The starting design was a 122-residue nanobody that sat against a helix of its target, subunit IIB of a PTS mannose/fructose/sorbose transporter from Bacillales.

Target: MIKLVRIDDRLIHGQVAFAWSKQLDVNCILVANNAVIQDELKKMTLNLAKPPGVKLILLSVNDAIAFLSSEESAKYSILVLVDNAADSLQLAEGVEEIKSINVGGMRMAKGKRMISSAVAVDEADINVFQSLLQIGVEVEVRQVPTEKKKPISELLA

Starting nanobody: QVQLQESGGGLVQAGGSLRLSCAASGNFFRILAMGWYRQAPGKEREFVAGIASDGTTVYADSVKGRFTISRDNAKNTVYLQMNSLKPEDTAVYYCAVIVIPPDPDGDIENYWGQGTQVTVSS

Here is the predicted structure of the unmutated complex.
């Protein structure tokens, strides 16, 4: 069962990954990322960072869609991580079960503006969030599990 | 802020051996992973071997059984023992190191060596 789909541009880092895994009671983290599957040293660092007792699965975005649509995924309690907004939309379009996207971290970069303490966006990001809303997917901002959800629409106005 | 000192390349006949070294120095909290990639002329860079801070090792299929990666944590140095070398192993070998920076809010950082040439003659 998918417990959360989260955008975090650092994927698995620090106590944030541990806090979410514990709060959601997940036994699996799925990283859906096209670059990671091609970088063996990066895979090794992600394996070091995973919470104890949690299975780590690393797949391309397309393979993640196939896995999340399969009966095999139903055996797990899953936190799904992507590192950008566009990949979250691709997942939501491919996996009907996905009805909510958590925006956890999107760092400041050239051409972006901050909309919260942890989230910076450009026009492409905004278009993605609007597309998610148009297909009936909640988009909410929380960095840590104890924060109150804030709808992305309130931050984009 | 991190310097990599590579050594051990050269020319060797097929069937021979070489040992590559890469020492990391500079400003970092800790090393997460070290390893080698290689690039032959006209080809894309490919992974060769890596070792994580917990001792876990990974090898490309093309080098399994012939190459051995190891590290000396006290010296922040990674070694690649290359045995039974083949002409197909001819490439520039690049050391790569992934570190946690001193700033706990900073991103992990990836550093590359300048490369060392390995040439295996038939």
């Amino acid at each position: 069962m998918i417990k959360l789909v989260r955008i975090d541009d650092r994927l698995i880092h620090g106590q944030v990954a541990f806090a979410w895994s514990k709060q959601l009671d997940v036994n699996c983290i799925l990283v859906a990322n096209n670059a990671v599957i091609q970088d063996e040293l990066k895979k090794m660092t992600l394996n070091l960072a995973k919470p104890p007792g949690v299975k780590l699965i690393l797949l391309s975005v397309n393979d993640a869609i196939a896995f999340l649509s399969s009966e095999e995924s139903a055996k797990y309690s899953i936190l799904v991580l992507v590192d950008n907004a566009a990949d979250s939309l691709q997942l939501a379009e491919g996996v009907e079960e996905i009805k909510s996207i958590n925006v956890g971290g999107m760092r400041m970069a050239k051409g972006k503006r901050m909309i919260s303490s942890a989230v910076a966006v450009d026009e492409a990001d905004i278009n993605v969030f609007q597309s998610l809303l148009q297909i009936g997917v909640e988009v909410e901002v929380r960095q840590v599990p104890t924060e109150k959800k804030k709808p992305i629409s309130e931050l984009l106005a | 802020q991190v310097q990599l000192q590579e050594s051990g390349g050269g020319l060797v006949q097929a069937g021979g051996s070489l040992r590559l070294s890469c020492a990391a120095s500079g400003n970092f909290f800790r090393i997460l992973a070290m390893g080698w990639y290689r690039q032959a002329p006209g080809k894309e860079r490919e992974f060769v071997a890596g070792i994580a801070s917990d001792g876990t090792t990974v090898y490309a299929d093309s080098v399994k059984g012939r190459f051995t990666i190891s590290r000396d944590n006290a010296k922040n140095t990674v070694y690649l023992q290359m045995n039974s070398l083949k002409p197909e192993d001819t490439a520039v070998y690049y050391c790569a190191v992934i570190v946690i920076p001193p700033d706990p809010d900073g991103d992990i950082e990836n550093y590359w060596g300048q490369g060392t040439q390995v040439t295996v003659s038939s």

All structures and binding changes here were computed, not measured. Numbering runs sequentially along each chain, without an antibody scheme.

The target helix offered a largely hydrophobic face made of Leu41, Met44, Thr45 and Leu48. The nanobody covered it with Leu32 from CDR1, Ala52, Asp54 and Val58 from CDR2, Ile98 from CDR3 and framework Tyr37. Tyr37 also hydrogen-bonded to target Asp39, framework Phe47 rested on target Glu40, and CDR3 reached two arginines in the target's loops, Arg10 and Arg107.

## Variant 1: G50E and D105I

Gly50 in CDR2 grazed target Leu41 and Met44, while Asp105 in CDR3 made a backbone hydrogen bond to target Arg10. With glutamate and isoleucine in their places, predicted affinity fell sharply.

No reliable pose emerged. A charge beside the hydrophobic helix may have been costly, but either substitution could be responsible. The starting design remained the parent sequence.

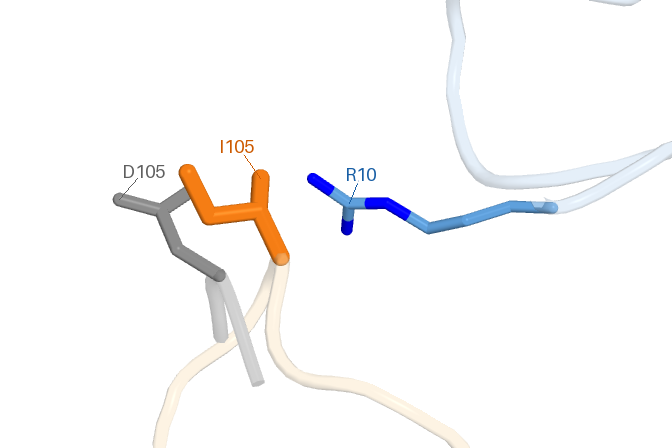
D105I near target Arg10, laid onto the parent's pose, with the old side chain gray, the new one orange and target residues blue. Dashes in these pictures mark polar contacts in a single prediction; the discussion ignores those that don't recur across predictions.

## Variant 2: G35R and V58I

Arginine replaced CDR1's Gly35, which just reached target Leu41, and isoleucine replaced Val58, which lay against target Met44. The result was a far poorer predicted binder, and it was dropped.

The nanobody could not be placed with confidence. Arginine plausibly needed room that a glycine site lacked.

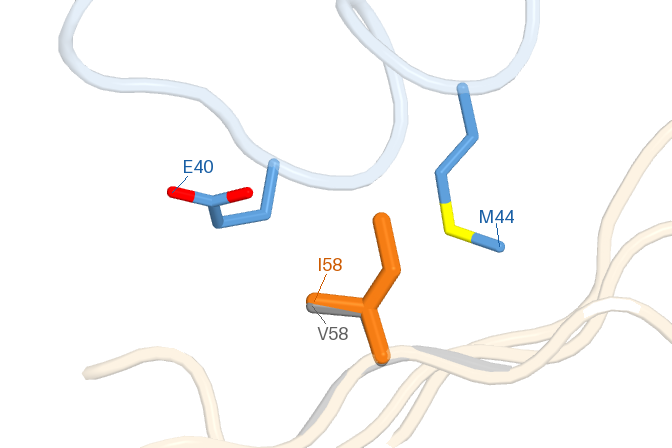
V58I, laid onto the parent's pose, with target Glu40 and Met44.

## Variant 3: S53E and D54E

Two CDR2 neighbors became glutamate: Ser53, which skimmed target Leu48, and Asp54, which packed against it. Predicted binding was greatly reduced, so the parent sequence stood.

There was no trustworthy pose to inspect, though two long, charged side chains would seem poor company for a leucine.

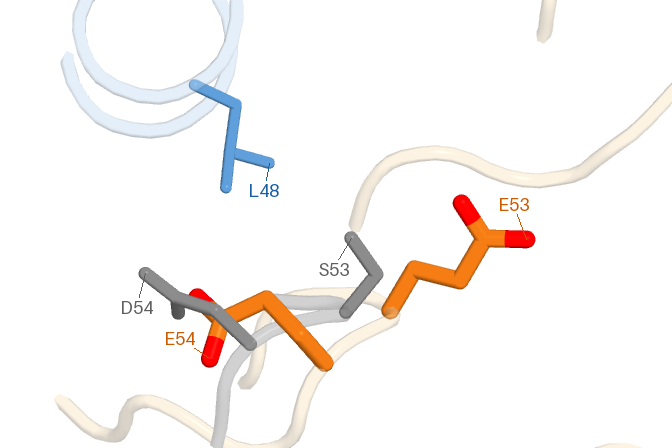
S53E and D54E beside target Leu48.

## Variant 4: A33V and S53I

Ala33 in CDR1, in light contact with target Leu41 and Thr45, became valine. Ser53, at the edge of target Leu48, became isoleucine. The modelled interaction got stronger, and both substitutions entered the parent sequence.

Val33 nestled against target Leu41, Met44 and Thr45, and Ile53 against Leu48, although binder Leu32 lost its packing with Thr45. The branched, nonpolar side chains probably buried more of the helix face. Their separate contributions are unknown.

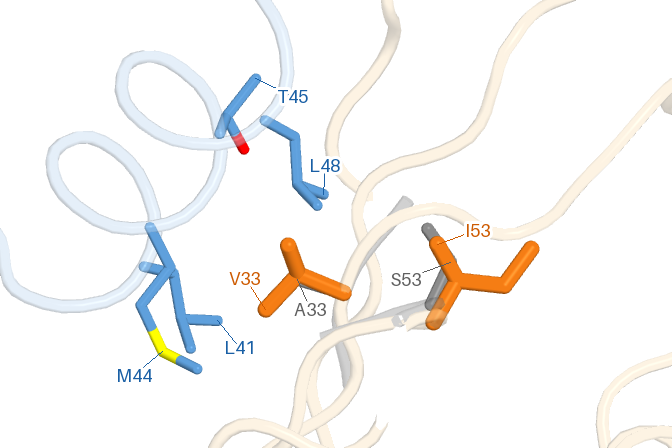
A33V and S53I with target Leu41, Met44, Thr45 and Leu48.

## Variant 5: G50N and A52R

In CDR2, asparagine replaced Gly50, close to target Leu41 and Met44, and arginine replaced Ala52, which sat on target Leu48. A large predicted loss followed, and neither was kept.

The pose was uncertain. Both substitutions added polar bulk near the helix, which may have kept the surfaces apart.

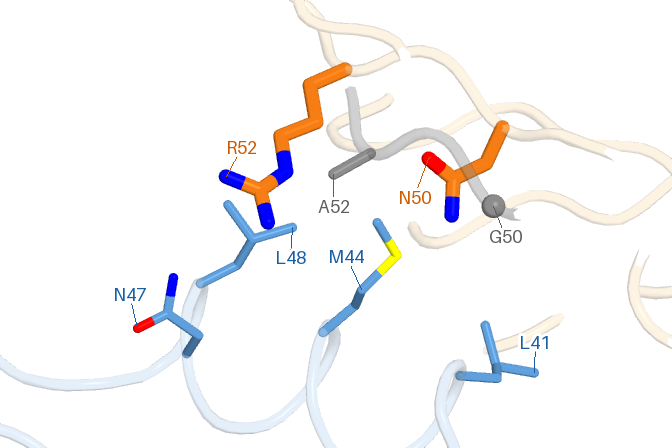
G50N and A52R with target Leu41, Met44, Asn47 and Leu48.

## Variant 6: A96M and I108V

Both CDR3 residues had only glancing contacts, Ala96 with target Leu41 and Ile108 with target Lys42 and Thr45. Changing them to methionine and valine lowered predicted affinity, leaving the parent sequence in place.

Met96 now pressed on Leu41, while Val108 only brushed Lys42. These contacts do not readily explain the loss.

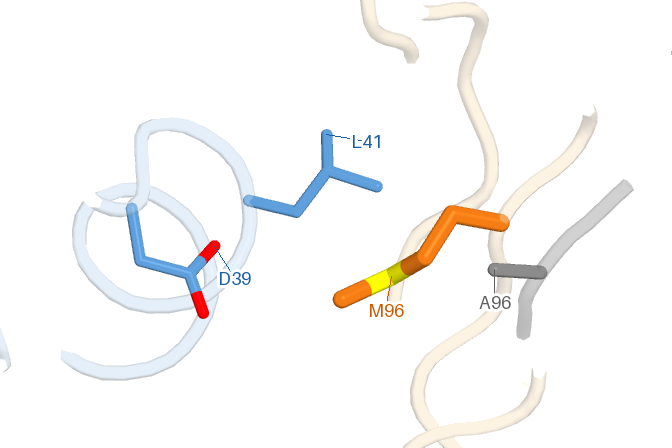
A96M near target Asp39 and Leu41.

## Variant 7: F29R and I108T

Phe29 in CDR1, which had no lasting target contact, became arginine. Ile108, lightly touching target Lys42 and Thr45, became threonine. Predicted binding improved, and this variant became the parent sequence.

Arg29 made no consistent contact either, and Thr108 merely grazed Lys42, but binder Leu32 regained its packing on Thr45. An indirect effect on loop shape is possible, though neither substitution can be credited alone.

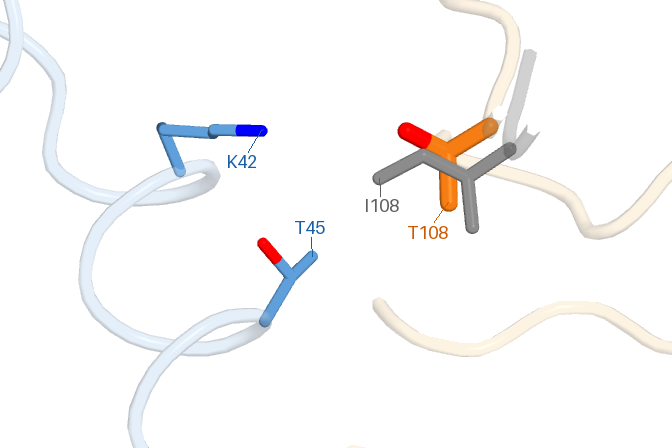
I108T with target Lys42 and Thr45.

## Variant 8: V33F and G106Q

Phenylalanine replaced Val33, seated among target Leu41, Met44 and Thr45, and glutamine replaced CDR3's Gly106, which brushed target Arg10. The modelled interaction became much weaker, and both were discarded.

No convincing pose was found. A space that suited valine may have been too small for an aromatic ring, or CDR3 may have needed glycine's flexibility.

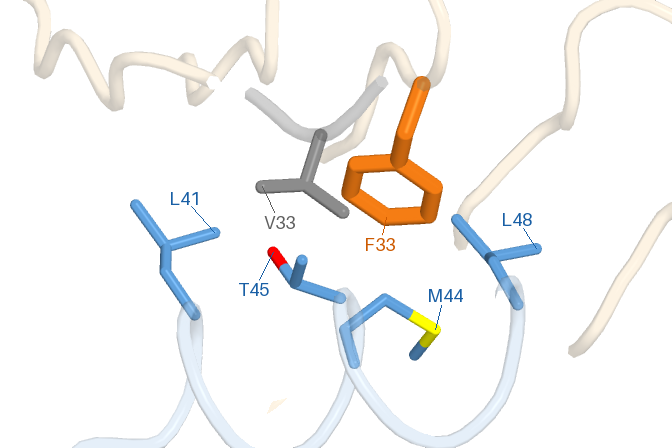
V33F among target Leu41, Met44, Thr45 and Leu48.

## Variant 9: L32P and G35M

This CDR1 pair put proline at Leu32, which now lay on target Thr45 and Leu48, and methionine at Gly35, beside target Leu41. Predicted affinity dropped steeply, and the parent sequence was retained.

The binding geometry was unresolved. Proline could have distorted the loop, and methionine could have overfilled the glycine site.

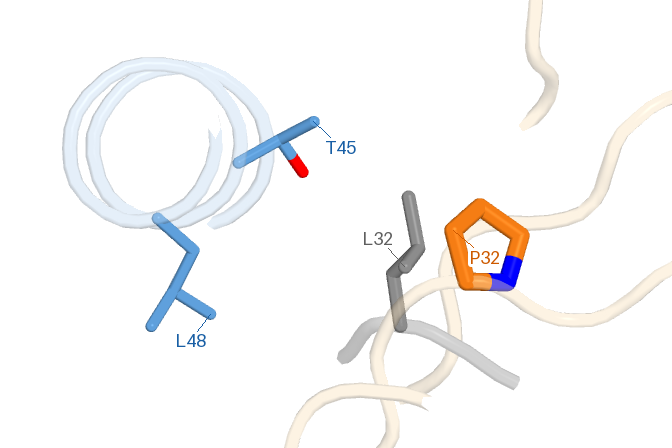
L32P beside target Thr45 and Leu48.

## Variant 10: L32I and V58I

Isoleucine replaced both Leu32, on target Thr45 and Leu48, and Val58, on target Met44. This was a poorer predicted binder and went no further.

Ile58 still met Met44, but Ile32 held only Thr45. Binder Ile53 also lost its packing on Leu48, as did Ile98 on Thr45. Even these conservative changes apparently shifted how the loops sat on the helix.

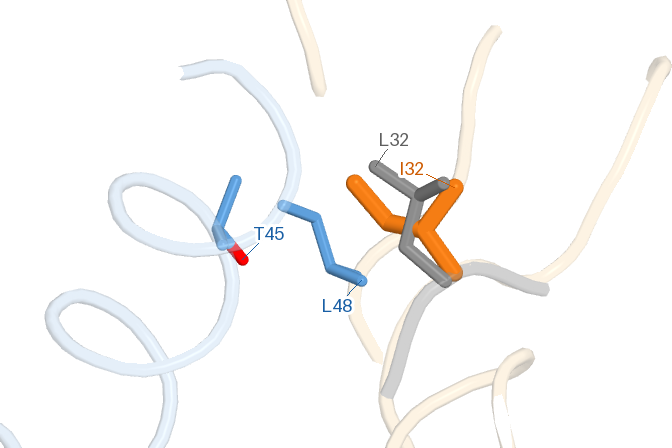
L32I with target Thr45 and Leu48.

## Variant 11: L32Y and T108E

Leu32, spanning target Thr45 and Leu48, became tyrosine, while Thr108, just touching target Lys42, became glutamate. Predicted binding was reduced, so neither carried forward.

Tyr32 kept both contacts, and Glu108 formed a salt bridge with Lys42 and leaned on Thr45. However, binder Asp107 stopped packing against target Arg107. That may have outweighed the new salt bridge, since charges must shed water to pair and often gain little overall.

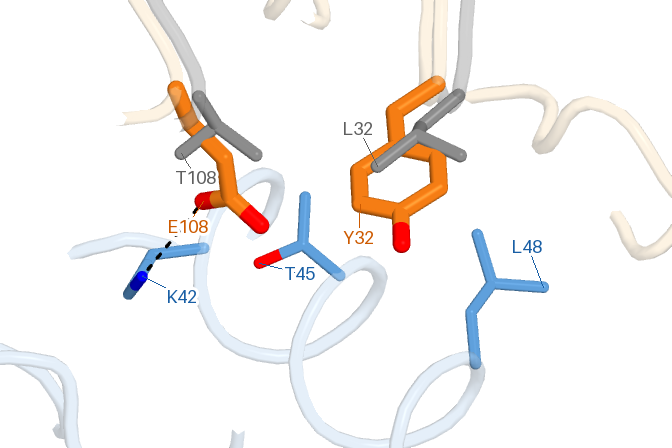
L32Y and T108E with target Lys42, Thr45 and Leu48.

## Variant 12: G35V and D107L

Valine replaced Gly35, near target Leu41. Leucine replaced binder Asp107, which by now packed against and salt-bridged both target Arg10 and Arg107. The predicted loss was large, and the variant was set aside.

No dependable pose resulted. Leucine cannot form those salt bridges, and even valine may have crowded position 35.

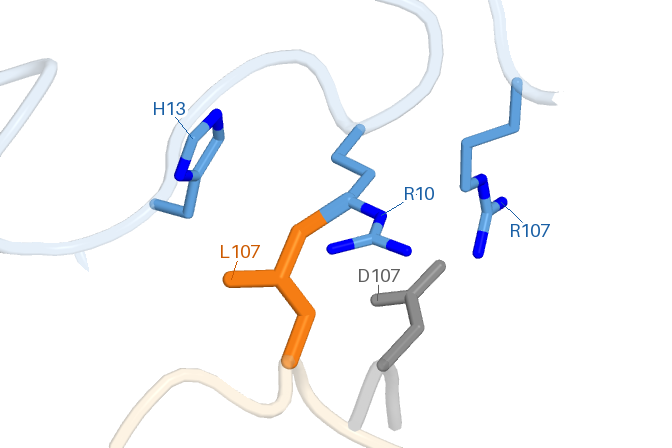
D107L with target Arg10, His13 and Arg107.

## Variant 13: A52G and I98L

Ala52, against target Leu48, became glycine, and Ile98, against target Leu41 and Thr45, became leucine. Predicted affinity fell far below that of the parent sequence, which was kept.

Gly52 only skimmed target Met44 and Leu48, and Leu98 retained just Leu41. Binder Leu32 lost its packing on the helix, and Asp107 its salt bridge to target Arg10. Removing one methyl group and moving another seems to have loosened the wider fit.

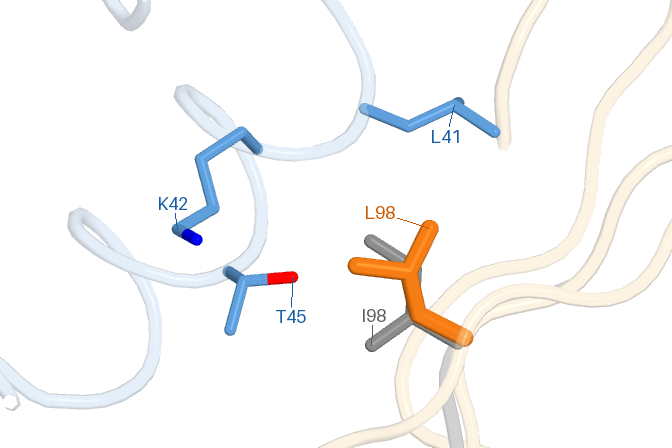
I98L with target Leu41, Lys42 and Thr45.

## Variant 14: G35M and T108F

Gly35 and Thr108, in marginal contact with target Leu41 and Lys42 respectively, became methionine and phenylalanine. The modelled interaction weakened greatly, and the pair was rejected.

As with every earlier replacement of Gly35, the pose was unreliable. That pattern suggests little room for a side chain there, although a second substitution was always present.

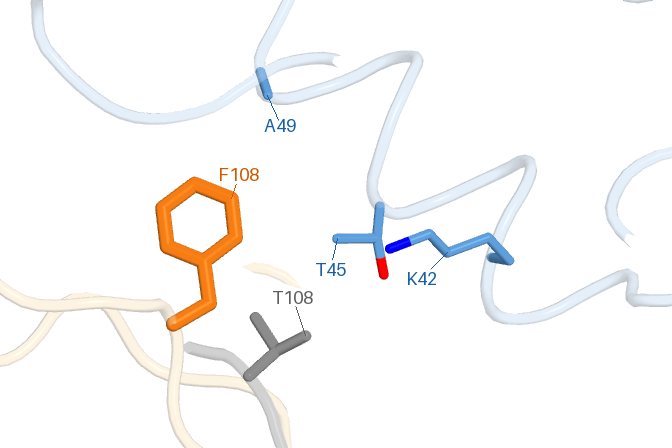
T108F near target Lys42, Thr45 and Ala49.

## Variant 15: A96E and D105G

Glutamate replaced Ala96, at the fringe of target Leu41, and glycine replaced Asp105, which by now only grazed target Arg10. Predicted binding declined, and the parent sequence stayed.

Gly105 made a backbone hydrogen bond to Arg10. Glu96 packed against Leu41 but brought its negative charge near target Asp39. Repulsion is plausible, though the earlier loss with methionine here suggests that size might also matter.

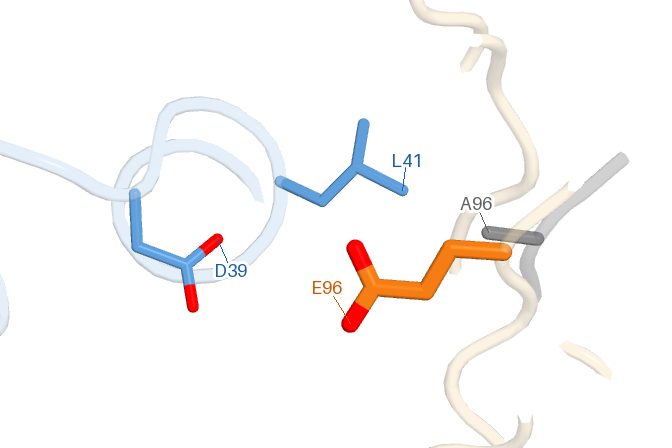
A96E beside target Asp39 and Leu41.

## The resulting design

The best design was variant 7, carrying F29R, A33V, S53I and I108T. It was a far better predicted binder than the start, with a confidently modelled interface.

Final sequence: QVQLQESGGGLVQAGGSLRLSCAASGNFRRILVMGWYRQAPGKEREFVAGIAIDGTTVYADSVKGRFTISRDNAKNTVYLQMNSLKPEDTAVYYCAVIVIPPDPDGDTENYWGQGTQVTVSS

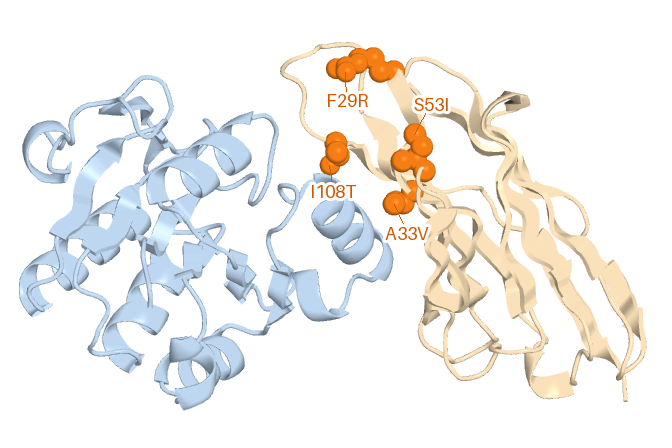
The final complex, with the target pale blue, the binder pale orange and side chains that differ from the start as orange spheres.

## What this target wants

The predictions favor a close, mostly nonpolar fit over target Leu41, Met44, Thr45 and Leu48. On the binder, that meant small to medium aliphatic side chains of the appropriate shape: Leu32, Val33, Ala52, Ile53, Val58 and Ile98, supported by Tyr37, Phe47 and Asp54. They also favor an acidic residue at binder position 107 to meet target Arg10 and Arg107.

Because substitutions came in pairs, advice on single positions is inferred. The predictions argue for keeping binder Gly35, Gly50 and Ala96 small, and against a large ring at 33, added charge facing the helix's hydrophobic residues, or an acid near target Asp39. They favor preserving the existing fit over adding a contact that disturbs it.